The target is a DNA-binding helix-turn-helix protein from Leptospira: MDKDKRTRLKIILEYLKEEKGLNQGQVATMIGLTSGAVTKMLKNERAITNKTMLLFEHIHDISFEWFMSGFGEMILKKKGAIRSTDSNRELFQKILKRKGMIKLLESLLNLTDSQLSAVKNIVDNFKN

The starting nanobody, numbered sequentially along its chain: EVQLVESGGGLVQAGGSLRLSCVASGIIGGIKFGAWYRQPPGNERDWVATIYGSKTYYADSVKGRFTVSRDNAKNTLYLQMNSLEPEDTATYYCWDHTRRIWGQGTLVTVSS

This is the structural model for those sequences.
Amino acid sequence: MDKDKRTRLKIILEYLKEEKGLNQGQVATMIGLTSGAVTKMLKNERAITNKTMLLFEHIHDISFEWFMSGFGEMILKKKGAIRSTDSNRELFQKILKRKGMIKLLESLLNLTDSQLSAVKNIVDNFKN
Amino acid sequence: EVQLVESGGGLVQAGGSLRLSCVASGIIGGIKFGAWYRQPPGNERDWVATIYGSKTYYADSVKGRFTVSRDNAKNTLYLQMNSLEPEDTATYYCWDHTRRIWGQGTLVTVSS
């Protein structure tokens, strides 16, 4: 387990508290965890999974790449005002509820653009 | 217009020490949330240390050897690097998270 991921989680929590006014319980609840689960991650009693890091990215705007490996900027900048937070929130809730979906998404993140296109073609063929 | 300028890099023998400086030119406010990164030759930029308010955080590879600090009166971040090893050879960059700007980098070469 990457000790640096644990240290980066500490930085993330400090940032969210100081800049967004969110305590650890609020941060955890927003991504479908308990405060105790986050505490266990901090104590090296629970792994910080790809699922957890993706949830931090989509809910709290924390770069997955930075959380996982320390590369790049920690905070994702908002795209322009055209992004619909309600639509994205609904999609993300559906993803969280679907059994096996988070694990599938984790696998897909490791693909190249061409590999991802091939997977998309397979999915499209199922839908005909 | 705000810029970050790193200095203090150079050639040093293994076991030696260097202190890097990152001066924020521009308006008052300093660097509340800053970081040091390094890019070894042929590799990507790696996180080294973060300072946020009064708290400091370190990558495991540098913990106990490097110290990040801030002088608000001078708008400067420092990275004190002790017990340097050849693997610490890299271009070191300052990052101001609040202003989202990188410095230009300062080269540190550690010889055996």

All structures and binding effects here are computed, and none has been tested at the bench.

Round one, Y52->E in the binder's CDR2, is flagged for a large predicted loss of affinity. The tyrosine lies against the target's E14, Y15 and E18 and hydrogen-bonds to its E19, whereas the variant cannot be placed reliably. A carboxylate among three glutamates is probably repelled. The starting design remains the template.

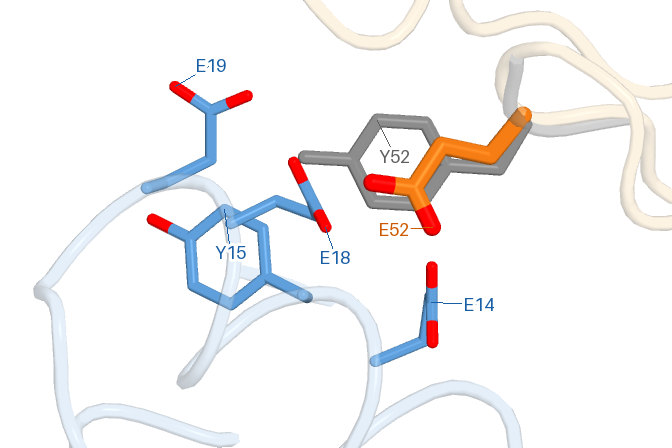
Y52->E overlaid on the earlier pose, with the old side chain gray, the new one orange and target E14, Y15, E18 and E19 blue. These views use one predicted model apiece and draw its polar contacts as dashes; the discussion ignores those that don't recur across predictions.

In round two, F33->I + Y57->W is predicted to weaken binding sharply. In the template, F33 of CDR1 touches target I11, Y15 and M74, while Y57 of CDR2 covers target T7, K10 and I11. The variant has no dependable pose. Packing around I11 may be disrupted, but we cannot blame either substitution alone.

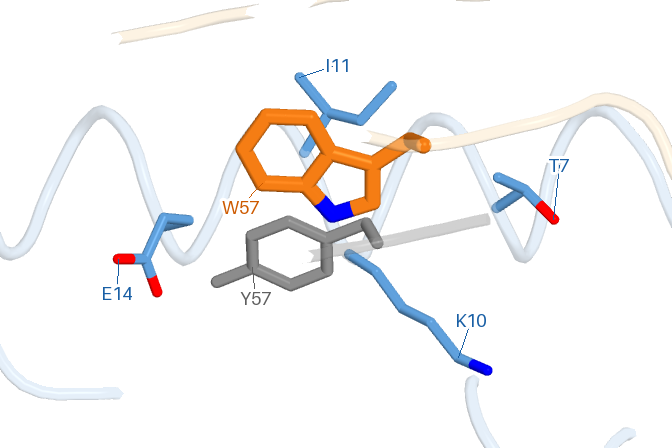
Y57->W beside target T7, K10, I11 and E14.

The next change is Y52->H, and the modeled hold is neither tighter nor looser. Histidine keeps the contacts with target E14 and E18 and the hydrogen bond to E19, but loses Y15. Binder W47 gains a backbone hydrogen bond to target G70. A smaller polar ring seems adequate here, and the template stays as it is.

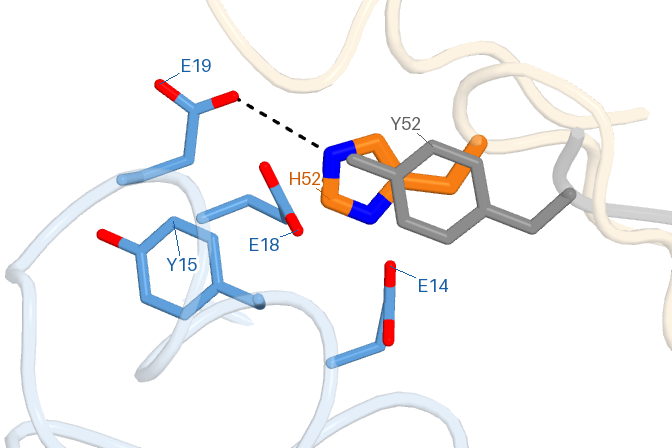
Y52->H with target E14, Y15, E18 and E19.

Now consider K32->R + Y52->H, which raises predicted affinity. In CDR1, arginine keeps lysine's salt bridge to target E19. H52 touches target E14, Y15, E18 and E19, retaining the hydrogen bond. The W47 backbone bond appears again, while binder F33 loses target I11. Since histidine alone ties, arginine appears to supply the gain in this background, perhaps because its broad guanidinium group suits the clustered carboxylates. Both substitutions enter the template.

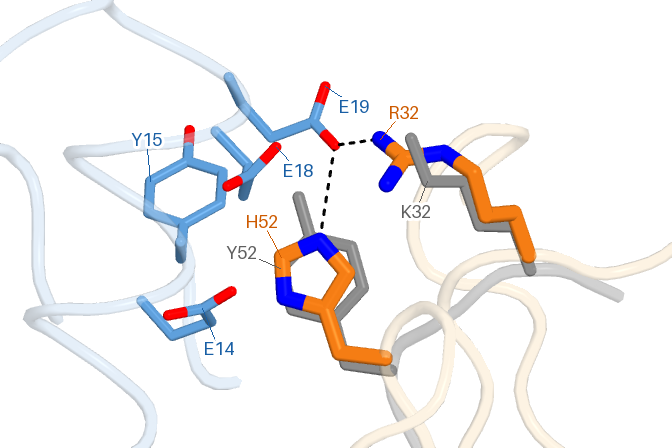
K32->R + Y52->H facing target E14, Y15, E18 and E19.

After H97->N in CDR3, the modeled interface is plausibly more stable. Histidine rests on target I75, whereas asparagine only grazes M74 and I75, and binder F33 regains target I11. The smaller residue may let its neighbors settle better. N97 is carried forward.

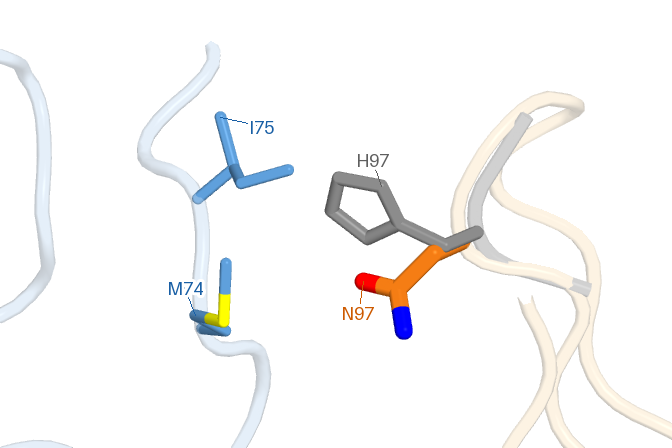
H97->N near target M74 and I75, with the old binder overlaid on the new pose.

Against this template, W95->Y likely wins on predicted binding. Both rings at this CDR3 position lie against target E73, so the contacts do not explain the gain. Y95 joins the template.

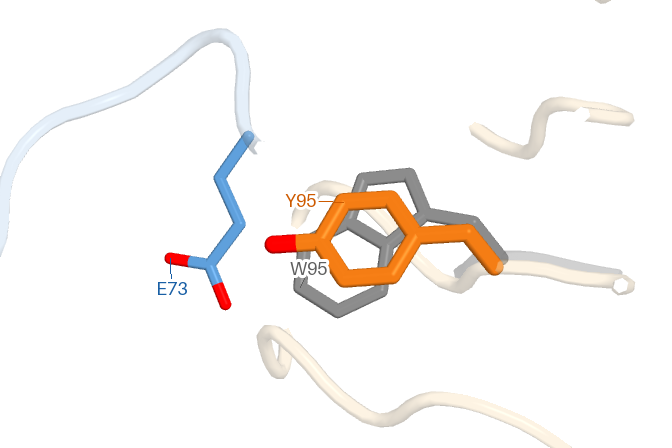
W95->Y next to target E73.

T50->D, in CDR2, draws a flag for a large predicted affinity loss. Aspartate touches target I11 as threonine does, but holding a charge against a hydrocarbon side chain probably carries a desolvation cost. Elsewhere, binder R32 loses a salt bridge that the template now makes to target E18, and target G72 loses both its packing with binder Y37 and its backbone bond with binder R45. T50 stays.

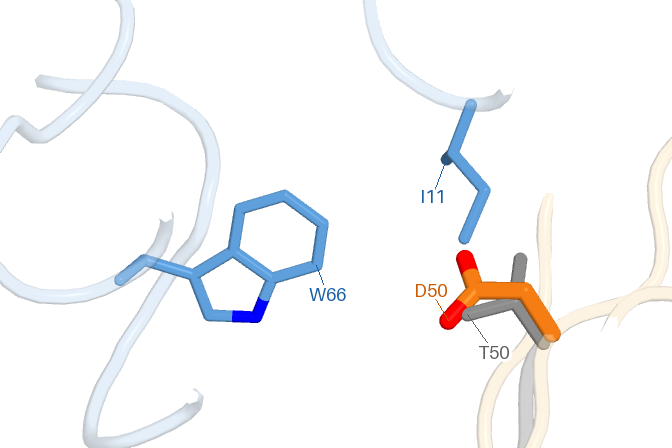
T50->D with target I11 and W66.

In round eight, R32->K + Y57->L is predicted to weaken binding greatly. The template's R32 pairs with target E18 and E19, and its Y57 spans target T7, K10 and I11. The variant's placement is too uncertain to read contacts from. Either substitution could contribute, and neither is kept.

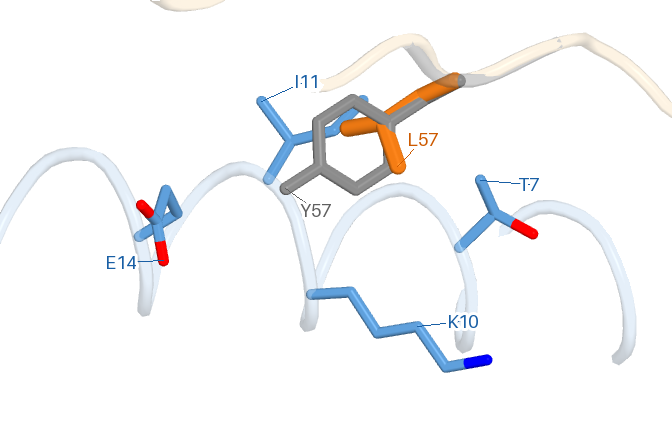
Y57->L overlaid on the earlier pose, by target T7, K10, I11 and E14.

With Y57->N alone, the computed hold is much looser. Asparagine still reaches target T7 and I11 and adds a hydrogen bond to E14, but gives up K10. That same glutamate loses its contact with binder H52 and its salt bridge with binder K55. A new hydrogen bond apparently cannot replace a broad ring lying along the helix.

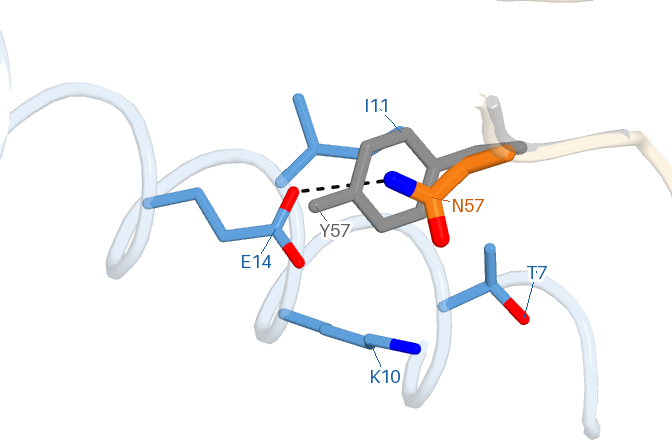
Y57->N among target T7, K10, I11 and E14.

Take N97->D, which lowers predicted affinity relative to the template. Both residues just brush target M74 and I75, though binder Y37 no longer packs against target G72. With the shape nearly unchanged, the likely liability is a negative charge beside two nonpolar side chains.

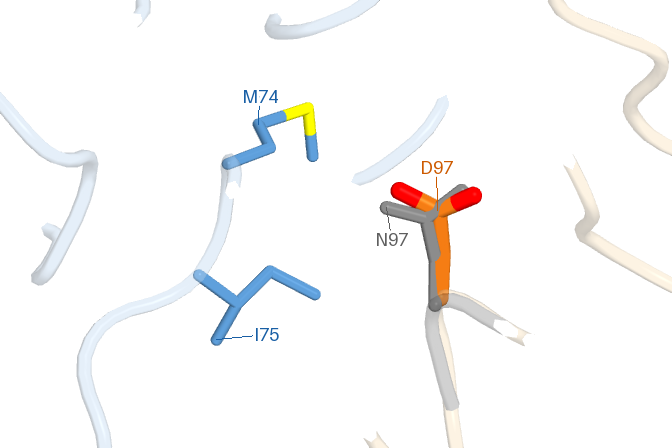
N97->D beside target M74 and I75.

The modeled interface after N97->A is plausibly less stable. Alanine keeps a glancing contact with target I75 and loses M74. Shrinking this side chain is evidently not enough, and such faint contacts leave asparagine's advantage unexplained. The template keeps N97.

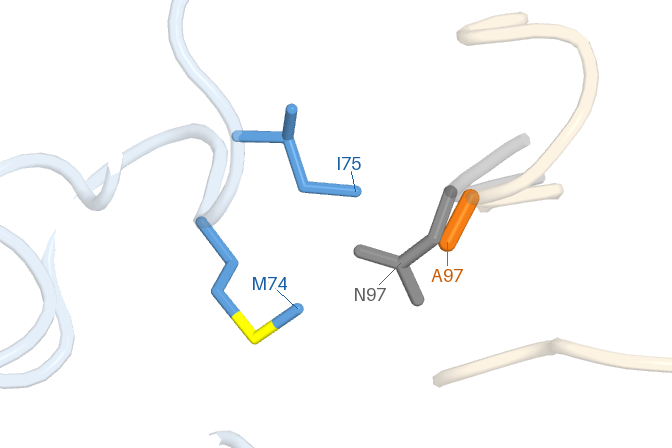
N97->A beside target M74 and I75.

Set against the template, Y57->I + Y95->R likely loses on predicted binding, by a wide margin. It removes one ring from target T7, K10 and I11 and another from target E73, and no trustworthy pose emerges. Arginine near a glutamate looks attractive on paper, but we cannot separate its effect from the loss of Y57.

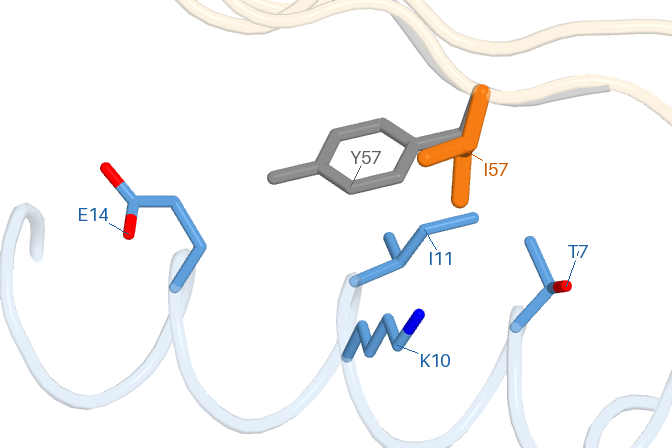
Y57->I overlaid on the earlier pose, by target T7, K10, I11 and E14.

F33->Y is flagged for a steep drop in predicted affinity. The ring keeps target Y15 and M74 but loses I11. The binder's framework also suffers: Y37 packing and the R45 backbone bond at target G72 disappear, as does W47's contact with target W66. The added hydroxyl probably fits poorly in this largely nonpolar site and shifts the binder.

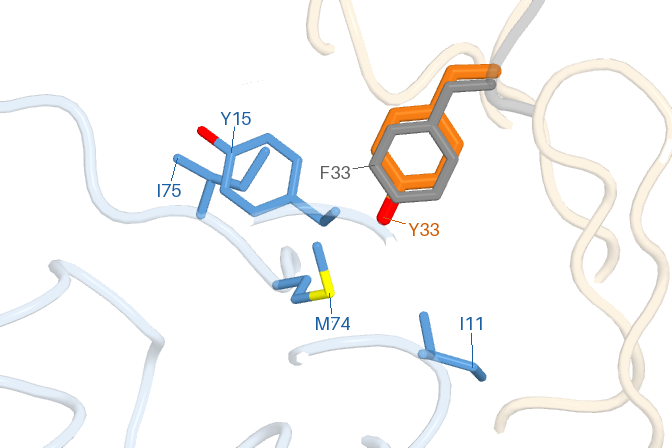
F33->Y with target I11, Y15, M74 and I75.

In round fourteen, Y57->V is predicted to weaken binding severely. The variant finds no convincing position on the target. Valine is hydrophobic but presumably too short to cover target T7, K10 and I11 as tyrosine does, so Y57 remains.

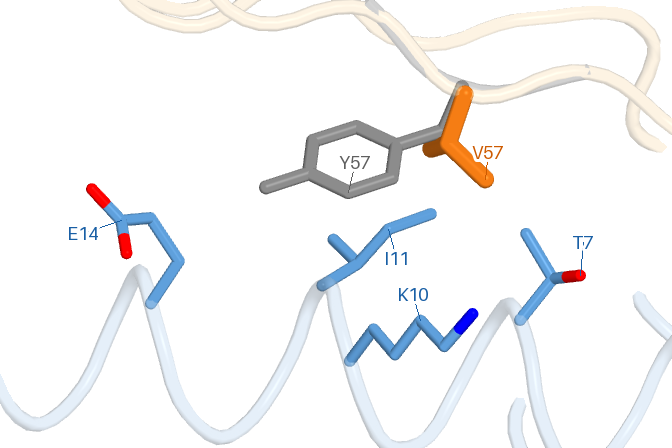
Y57->V overlaid on the earlier pose, by target T7, K10, I11 and E14.

Make the change T50->Y, and the modeled grip is looser. Tyrosine keeps target I11 and reaches W66, while binder F33 and H52 gain contacts with target E14. In exchange, binder Y37 stops packing against target W66, F33 loses target M74, and R32 loses its bridge to target E18. Binder E44 also approaches the like-charged target E65. The large ring seems to displace its neighbors, and it is not retained.

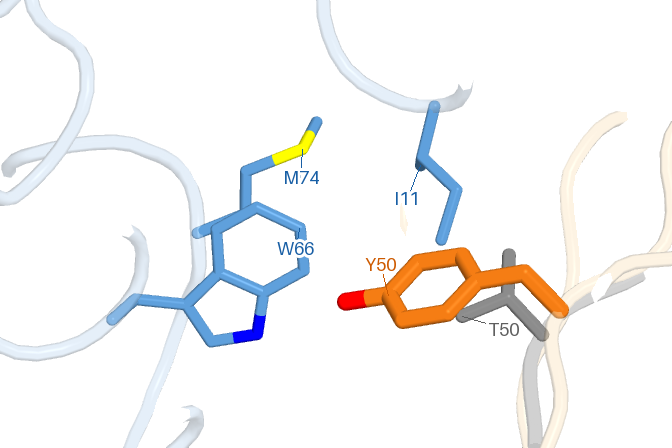
T50->Y amid target I11, W66 and M74.

Consider R100->E in CDR3, where predicted affinity falls. Arginine forms a salt bridge with target E73, hydrogen-bonds to the L76 backbone and leans on K77. Glutamate keeps only the K77 contact. Despite the nearby target lysines, this position appears to need a positive hydrogen-bond donor.

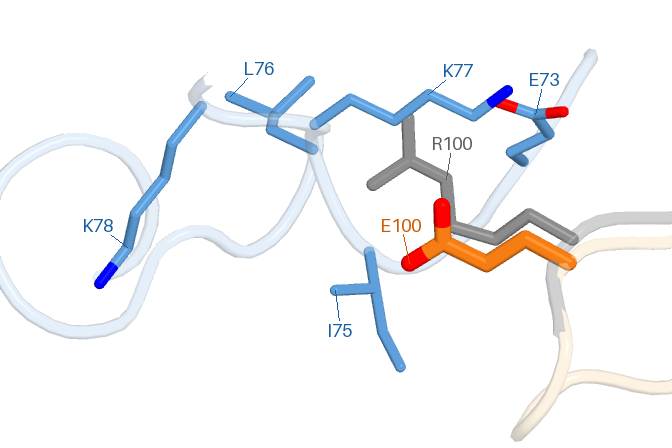
R100->E with target E73, I75, L76, K77 and K78.

After Y58->N + N97->M, the computed interface is plausibly less stable. Position 58, in CDR2, only skims target D4 and T7 with either residue. Methionine replaces asparagine's light touch with real packing against target W66 and M74. Binder F33, H52 and Y57 gain contacts with target E14, but F33 loses target M74, and H52 loses target Y15 and its bond to E19. Methionine may be crowding F33, though the two substitutions are not tested separately.

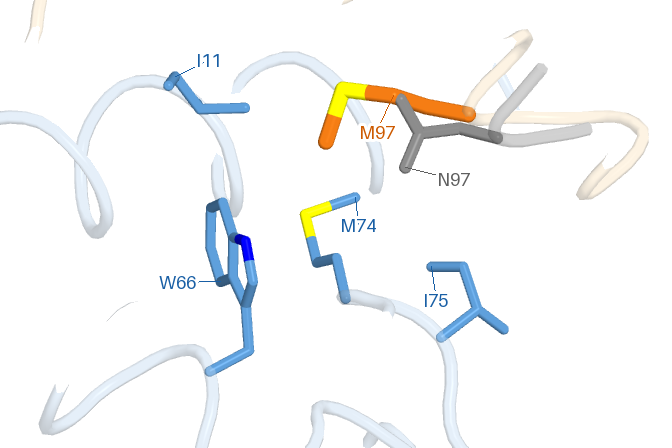
N97->M near target I11, W66, M74 and I75.

The best design carries K32->R + Y52->H + W95->Y + H97->N. Its interface is modeled confidently, and it is predicted to bind far better than the start: EVQLVESGGGLVQAGGSLRLSCVASGIIGGIRFGAWYRQPPGNERDWVATIHGSKTYYADSVKGRFTVSRDNAKNTLYLQMNSLEPEDTATYYCYDNTRRIWGQGTLVTVSS

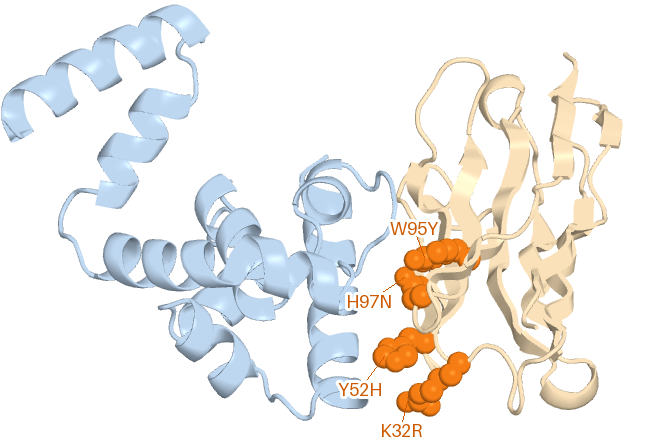
The final complex, with the target pale blue, the binder pale orange and the side chains that differ from the start as orange spheres.

The predictions favor a binder that covers the target's nonpolar patch around I11 with closely fitting side chains: phenylalanine at 33, a small uncharged threonine at 50 and tyrosine at 57. Around that patch they favor complementing the target's glutamates, with arginine at 32 for E18 and E19, a hydrogen-bonding ring at 52 for E19, and arginine at 100 and tyrosine at 95 for E73. Asparagine does best among the residues tried at 97. The binder's framework Y37, R45 and W47 together engage target W66 and the G70 to G72 loop, although they are never varied.

The models argue against negative charge at binder positions 50, 52, 97 and 100, a hydroxyl on the ring at 33, bulk at 50 and short side chains at 57. They also suggest judging any new contact by what it costs the neighboring residues.